# Designing an antibody Fv against a ParE-like toxin domain-containing protein

The target, a ParE-like toxin domain-containing protein: MKLVAIDRNLKAQKNAQDRIIKKGKELLKAFLRKEVYPKKLRDGYGYKMDINLDWRLFSEDLKVWLIVEHHAYNKLCGVKGTHK

The starting Fv, numbered sequentially along each chain: VH: EVQLVESGGGLVQPKGSLKLSCAASGFTFSDYRMNWVRQAPGKGLEWVARINIEFLSYATYYADSVKDRFTISRDDSQSMLYLQMNNLKTEDTAMYYCVRGPQIDDSDDDGAYLEYWGQGTLVTVSA VL: DIQMTQSTSSLSASLGDRVTISCRASQDIKKYLNWYQQKPDGTVKVLIYYASKLVSGVPSRFSGSGSGTDYSLTISNLEQEDIATYFCQQSDDSPSTFGGGTKLEIK

Here is the predicted structure of the unmutated complex.
């Protein structure tokens, strides 16, 4: 999985389309203006905001953000161990 | 088959240093967050450290009890996890387990768990 | 940190018995509670996640329940291979923390 730098505190997966990157930038600006709030992931795994159904902004520290594809790894079987 | 094999444990004096290794096989090592978890003799389990994947800049996290003394690192080309332990104390005596964490975006609404554990390597810190 | 308490450190039971192991959190952990089995040889396996969901390949005689601060693991029809120490772990908030363990022995 490869990342490209978009801005000082923003990177994206190489396969992210320009429209996804643009939406991600807008969403990140809304977060910085305190207009949106990230979902906190369990056990300190970070924070996320949805760009759309398939793409997210992800951060572990609320400072550096990544535009990444979302995937549903355990929904096919209902148990985490079976997807491996 | 997922396998995690720890090595490098042994007897060390207080204030000494030791470096643990974990050889991983049976999965794409670079896709997974990795952890060290320890168990003092006759006691419960304690999470020690986590290292992220390259995609997340190999960010590291430590339990307060080991912060500034222990350093977690990884070599993705060799599928190796490491724990450098400095300034060891008698309370660091434990079995140390290499444990595979979730892939990125694995933590859904059901939470995460530590599915694959090595067999452990024993560290004894004794004067 | 969230403290996890397993008030029973050791439990003896007979083959075929139904046993229940309790785990209490110092605060609401919203069902983010896992159960692990540590065999005498040191091998650790996850049995249950999200309080009640069975990990694939784990026998159905294992079940979990609970919410809020109170959780339990139940083993029905106890078998010799179930000799182990059982740990709960909260995965709600960092750092993730474990209970002290409950050692299960066969009479």
């Amino acid at each position: 999985m490869k990342l490209v730098a978009i801005d000082r505190n923003l990177k994206a997966q190489k396969n992210a389309q320009d429209r996804i990157i643009k939406k991600g930038k807008e969403l990140l600006k809304a977060f910085l203006r305190k207009e949106v709030y990230p979902k906190k992931l369990r056990d300190g795994y970070g924070y996320k905001m949805d760009i759309n159904l398939d793409w997210r902004l992800f951060s572990e520290d609320l400072k550096v953000w990544l535009i990444v594809e979302h995937h549903a790894y355990n929904k096919l079987c209902g148990v985490k161990g079976t997807h491996k | 088959e997922v396998q995690l094999v720890e090595s490098g444990g042994g007897l060390v004096q207080p204030k000494g240093s030791l470096k643990l290794s974990c050889a991983a096989s049976g999965f794409t090592f670079s896709d997974y967050r990795m952890n060290w978890v320890r168990q003092a003799p006759g006691k419960g389990l304690e999470w020690v450290a986590r290292i992220n994947i390259e995609f997340l800049s190999y960010a590291t996290y430590y339990a307060d009890s080991v912060k500034d003394r222990f350093t977690i690192s990884r070599d993705d080309s060799q599928s190796m996890l490491y724990l450098q332990m400095n300034n060891l104390k008698t309370e660091d005596t434990a079995m140390y387990y290499c444990v595979r964490g979730p892939q990125i975006d694995d933590s859904d609404d059901d939470g995460a768990y530590l599915e694959y554990w090595g067999q452990g390597t024993l560290v004894t810190v004794s004067a | 940190d969230i403290q996890m308490t397993q008030s029973t450190s050791s439990l003896s039971a007979s083959l075929g018995d139904r046993v229940t192991i309790s785990c209490r959190a110092s605060q609401d952990i919203k069902k983010y509670l896992n159960w692990y089995q540590q065999k005498p040889d040191g091998t650790v396996k996850v049995l249950i996640y999200y309080a009640s969901k069975l990990v694939s390949g784990v026998p159905s005689r294992f079940s979990g329940s609970g919410s809020g601060t109170d959780y339990s693991l139940t083993i029905s029809n106890l078998e010799q291979e179930d000799i182990a120490t059982y740990f709960c772990q909260q995965s709600d908030d960092s750092p993730s923390t474990f209970g002290g363990g409950t050692k299960l022995e066969i009479k």

All structures here are computed, and each mutation's effect is inferred from prediction rather than measured.

## Around target R42, Y45 and K80

We begin with D to N at VH position 110, Y to D at VL position 32 and S to Y at VL position 94. D110 has no steady contact, Y32 rests against target R42, and S94 grazes target D43 and G44. Within the binder, these changes greatly decrease predicted affinity. No reliable pose emerges; losing the ring against R42 may contribute.

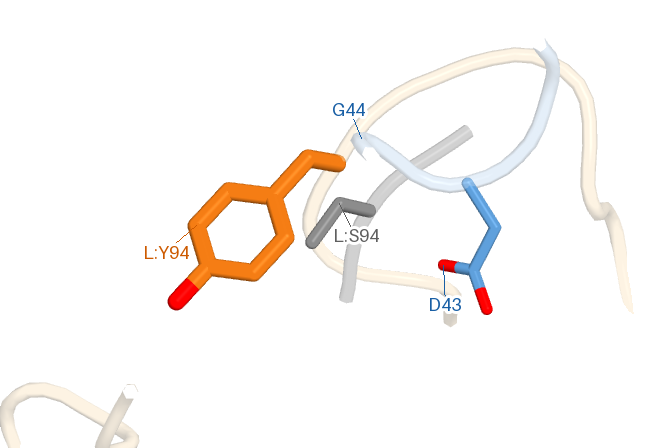
S to Y at VL position 94 near target D43 and G44, with the old side chain gray, the new one orange and the target blue. Dashes in these pictures mark polar contacts in a single prediction; the text goes by what most predictions agree on, which may be fewer bonds.

Next come D to E at VH position 106 and S to W at VL position 91. The original residues make backbone hydrogen bonds with target K80 and D43, respectively. Predicted binding is far down against the running best, still our starting design. The model cannot place this candidate, perhaps because tryptophan crowds a close backbone contact.

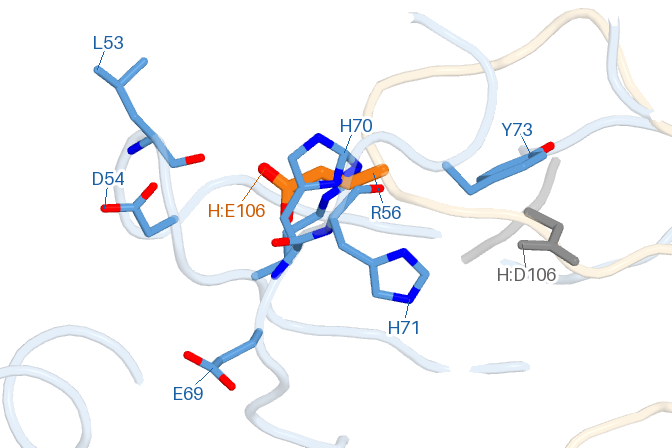
D to E at VH position 106, overlaid on the earlier pose near target R56, H70 and H71.

Now take R to D at VH position 33, Y to E at VH position 113 and S to V at VL position 94. R33 lies against target Y45 and pairs with E60, Y113 packs and hydrogen-bonds at target K80, and S94 brushes the target's D43 loop. The combination is likely detrimental to binding. The pose is uncertain, and an acid facing target E60 could be repelled.

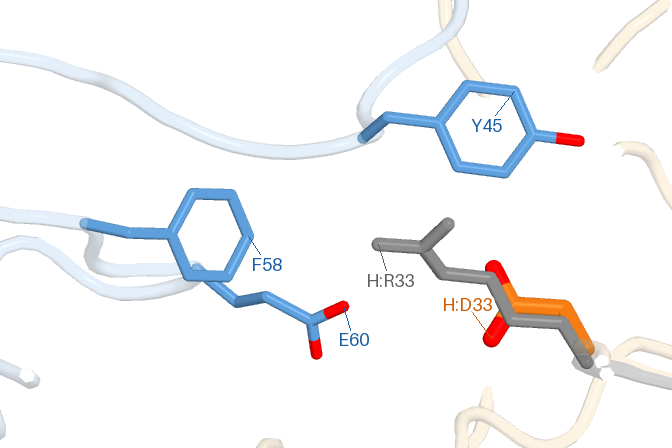
R to D at VH position 33, overlaid on the earlier pose near target Y45, F58 and E60.

Three VH mutations follow: R to L at position 50, D to S at position 106 and Y to E at position 113. R50 leans on target Y45, while the other two hold target K80. These changes sharply lower computed affinity. With no dependable pose, we can only suspect that disturbing both patches costs too much.

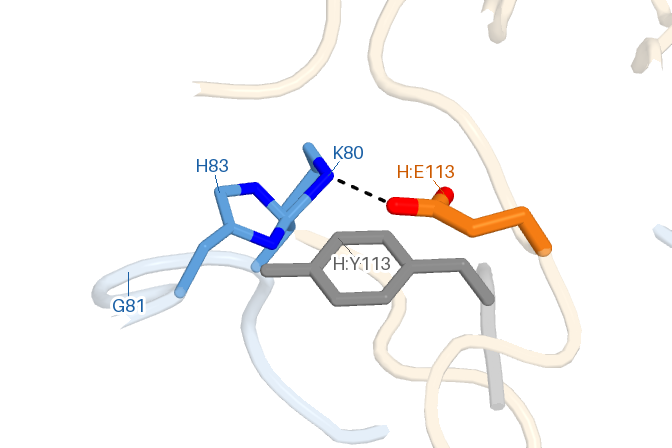
Y to E at VH position 113 near target K80, G81 and H83.

In VL, we try S to M at position 56, D to H at position 93 and S to N at position 94. S56 meets target T82, while D93 and S94 skim target D43 and its neighbors. Modelled binding falls steeply, and we keep the starting design. No pose is trustworthy, and such light original contacts leave the loss unexplained.

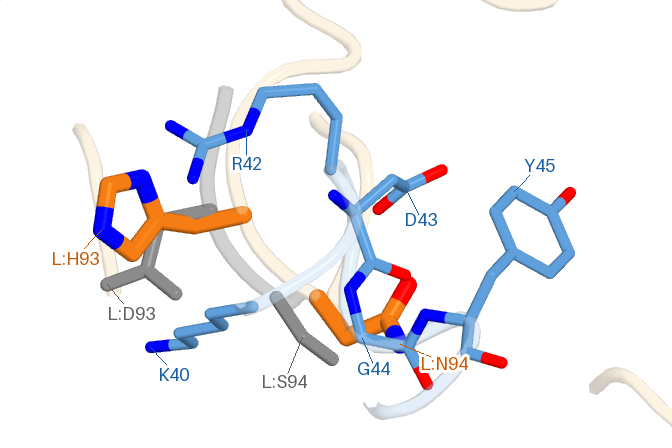
S to N at VL position 94 and D to H at VL position 93, overlaid on the earlier pose near target K40, D43 and G44.

## CDR-H3 and the surrounding loops

Consider F to Y at VH position 55 with D to L at VH position 105. F55 sits on target L3 and L66, and D105 hydrogen-bonds to target H70. The pair is predicted to benefit binding and becomes the running best. Y55 packs against target M1 and L3 and hydrogen-bonds to M1's backbone. L105 covers target R56, V68 and H70, while VH D108 gains salt bridges to target K48 and R56. Tyrosine may help by adding a hydroxyl while keeping the ring, though either mutation could be responsible.

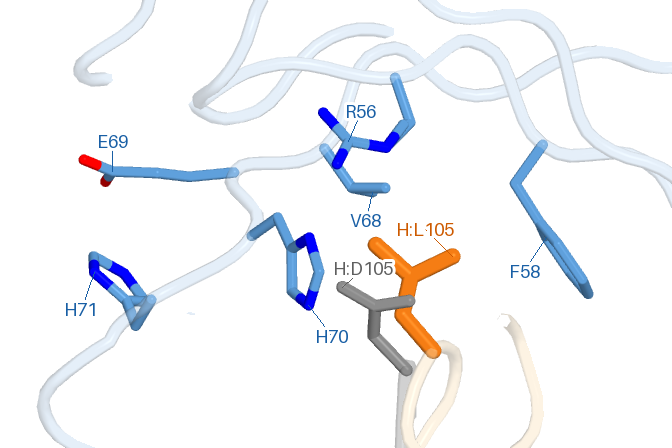
D to L at VH position 105 near target R56, V68 and H70.

From there, we try R to F at VH position 50 and L to M at VH position 105. R50 now hydrogen-bonds and pairs with target D43 besides touching Y45, and L105 covers the target's V68 patch. Expected affinity decreases markedly, with no credible pose. Like leucine earlier, phenylalanine cannot supply arginine's polar bonds, a plausible cause.

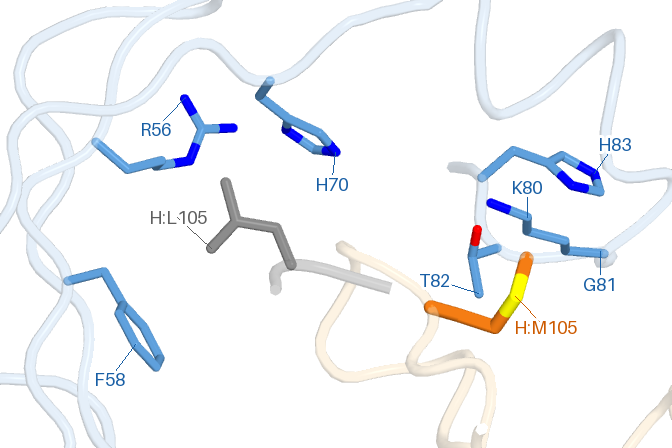
L to M at VH position 105, overlaid on the earlier pose near target R56, F58 and H70.

The next candidate carries S to T at VH position 107, Y to G at VH position 113 and D to E at VL position 93. The originals only brush the target: S107 at L41 and Y45, Y113 at K80, D93 at D43. Predicted binding is well below the running best. T107 gains contacts with target L41 and K48, but the pose moves, breaking salt bridges from VH D108 to target R56 and VH D109 to target K48. The ring at 113 may help support the loop.

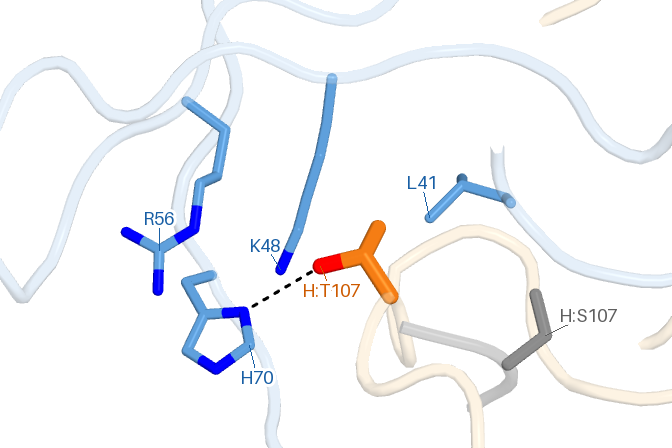
S to T at VH position 107 near target L41, K48 and R56, with the old binder overlaid on the new pose.

In VL, take Y to Q at position 49 and S to T at position 94. Y49 grazes target K80, and S94 rests on target D43. This is likely very detrimental to binding. Q49 still grazes K80 and T94 adds target G44, but the binder shifts and VH D109 loses its salt bridge to target K84. The local contacts hardly explain so large a drop.

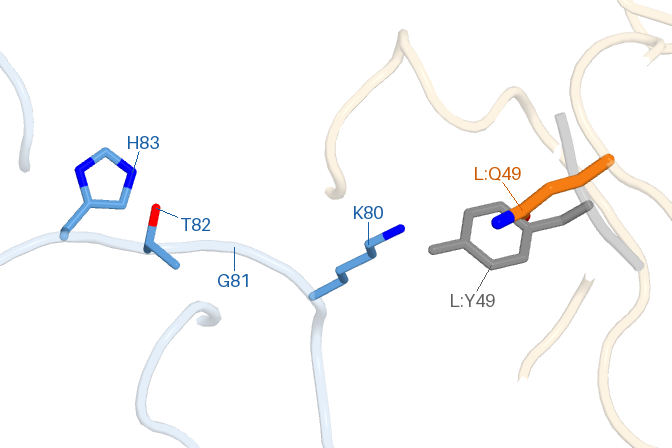
Y to Q at VL position 49 near target K80, G81 and T82.

Now we pair D to Y at VH position 108 with S to G at VL position 94. D108 bridges to target K48 and R56, and S94 touches target D43. Predicted affinity decreases greatly, so neither mutation stays. No convincing pose forms, possibly because this basic patch loses an acidic partner.

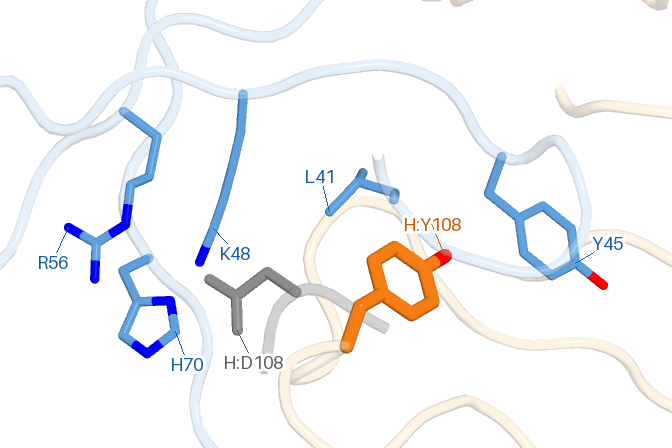
D to Y at VH position 108 near target Y45, K48 and R56.

## Around target F58 and E60

Here we have N to S at VH position 52 and S to A at VL position 56. N52 hydrogen-bonds to target E60, and S56 currently has no lasting contact. Computed binding is up, giving a new running best. S52 keeps the E60 bond, and A56 grazes target K80. VH R33 and Y55 gain hydrogen bonds to the target backbone, although some CDR-H3 salt bridges disappear. The smaller serine may let its neighbors settle closer.

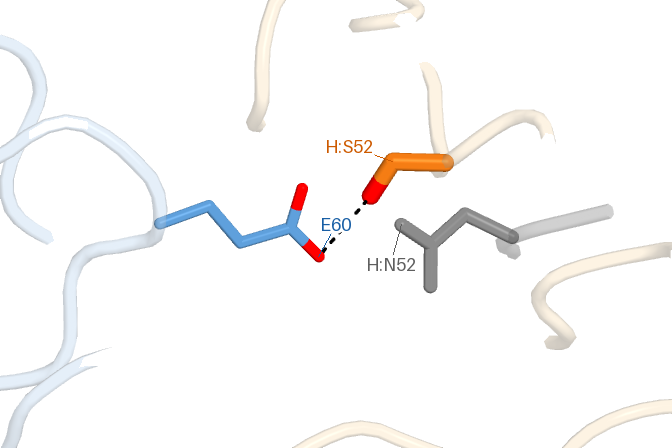
N to S at VH position 52 beside target E60.

Next are R to F at VH position 33 and L to M at VH position 56. R33 engages target Y45 and E60, and L56 lies on target F58, E60 and L66. The pair is predicted to harm binding severely. F33 packs against target Y45, F58 and E60, and M56 adds target S59, but the pose shifts and VH L105 leaves target F58. Those three side chains may compete for room around F58.

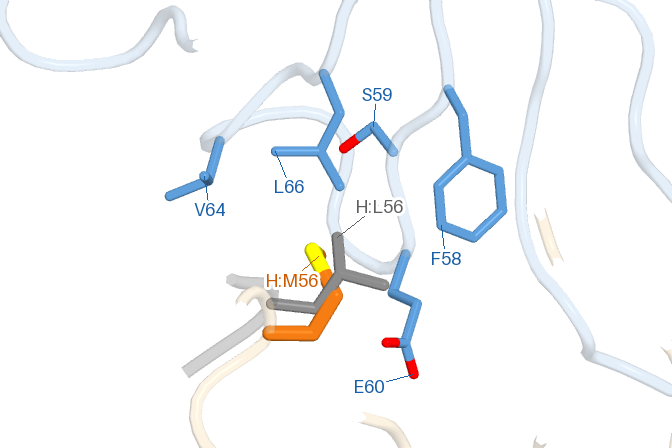
L to M at VH position 56 near target F58, S59, E60 and L66.

We then try S back to N at VH position 52, with Q to E at VH position 103. S52 bonds to target E60, while Q103 has no persistent partner. Modelled affinity decreases sharply, and no reliable pose remains. Earlier designs held a pose with N52, which casts some suspicion on the added acid.

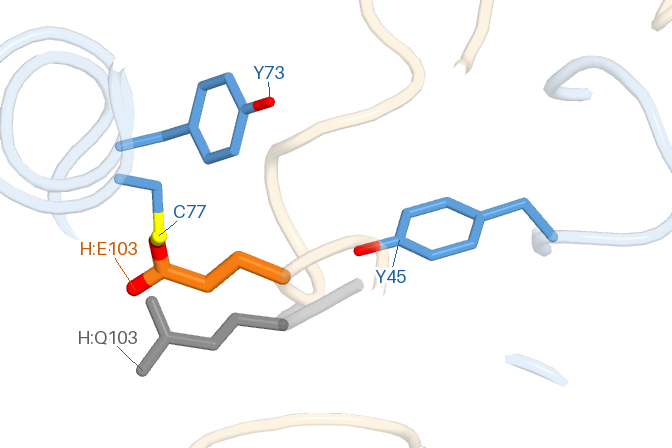
Q to E at VH position 103 near target Y45, Y73 and C77.

Another candidate combines L to M at VH position 56 with L to G at VH position 105. Both leucines touch target F58, and L105 also covers target R56, V68 and H70. Predicted binding is up, and this becomes the running best. The pose shifts, with M56 spanning target F58 to E60 plus L66, and G105 making a backbone hydrogen bond to target H70. VH Y55 reaches target K11, and VH D109 regains target K48. Glycine may supply the room that M56 lacked before.

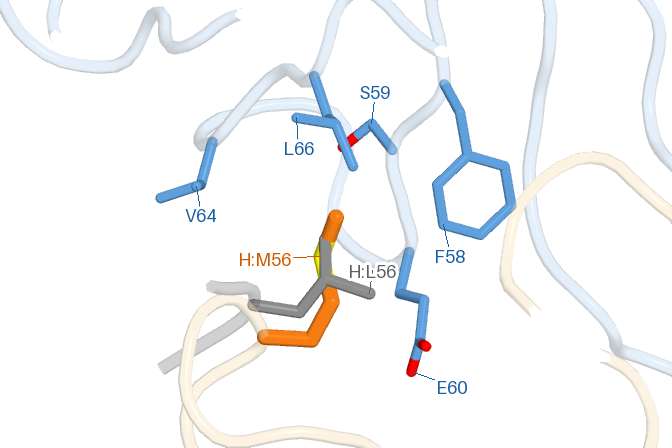
L to M at VH position 56 against target F58, E60, V64 and L66.

Now come R to F at VH position 33, Q to K at VH position 103 and V to L at VL position 55. R33 at this point only packs on target Y45, Q103 is free, and V55 grazes target N74. The set is likely beneficial for binding, and we keep it. F33 contacts target Y45, F58 and E60, K103 and neighboring VH I104 meet target M1, and L55 brushes target K80. Phenylalanine may suit this background because R33's salt bridge is already gone and position 105 is small, though its contribution is not isolated.

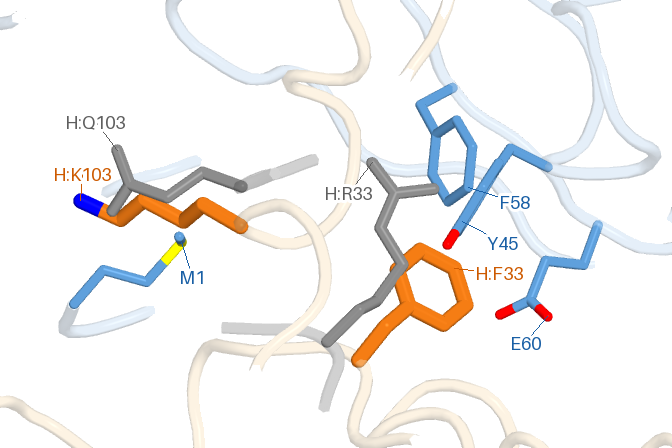
R to F at VH position 33 and Q to K at VH position 103 near target M1, Y45, F58 and E60.

## What the target wants

That candidate is the best overall, with a confidently modelled interface and far better predicted binding than the start: VH: EVQLVESGGGLVQPKGSLKLSCAASGFTFSDYFMNWVRQAPGKGLEWVARISIEYMSYATYYADSVKDRFTISRDDSQSMLYLQMNNLKTEDTAMYYCVRGPKIGDSDDDGAYLEYWGQGTLVTVSA VL: DIQMTQSTSSLSASLGDRVTISCRASQDIKKYLNWYQQKPDGTVKVLIYYASKLLAGVPSRFSGSGSGTDYSLTISNLEQEDIATYFCQQSDDSPSTFGGGTKLEIK

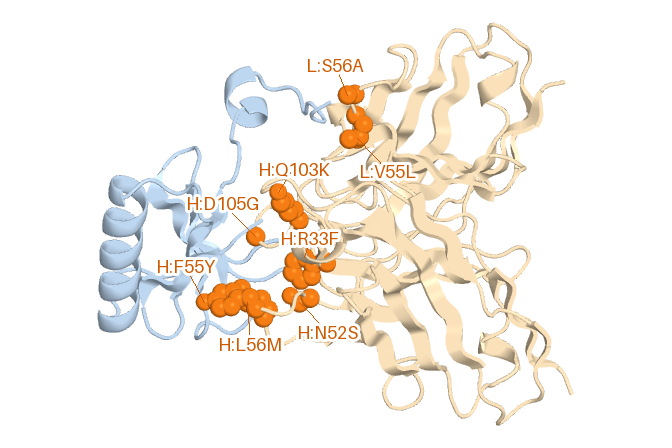
The final complex, with the target pale blue, the binder pale orange and side chains that differ from the start as orange spheres.

The predictions favor aromatic and hydrophobic cover for target Y45, F58, L66 and L3, supplied by VH F33, Y55, M56 and I104, with Y55 also bonding to the target backbone. Target E60 takes hydrogen bonds from VH S52 and Y61. Glycine at VH position 105 brings the loop's backbone to target R56, and VH K103 packs against target M1.

They also favor matching charges, with VH D109 at target K48 and R56 and VL D92 at target R42. VH R50 bonds to target D43 and Y45, while tyrosines line the target's basic side chains: VL Y32 at R42, and VH Y113 and VL Y49 at K80.

The modelled losses argue against acids at VH positions 33 and 103, and against replacing those tyrosines, VH R50, VH D108 or VL S94, though none was changed alone. Above all, they caution against filling VH positions 33, 56 and 105 with large hydrophobic side chains at once: F33 and M56 fare poorly alongside L105 and well in a design with G105.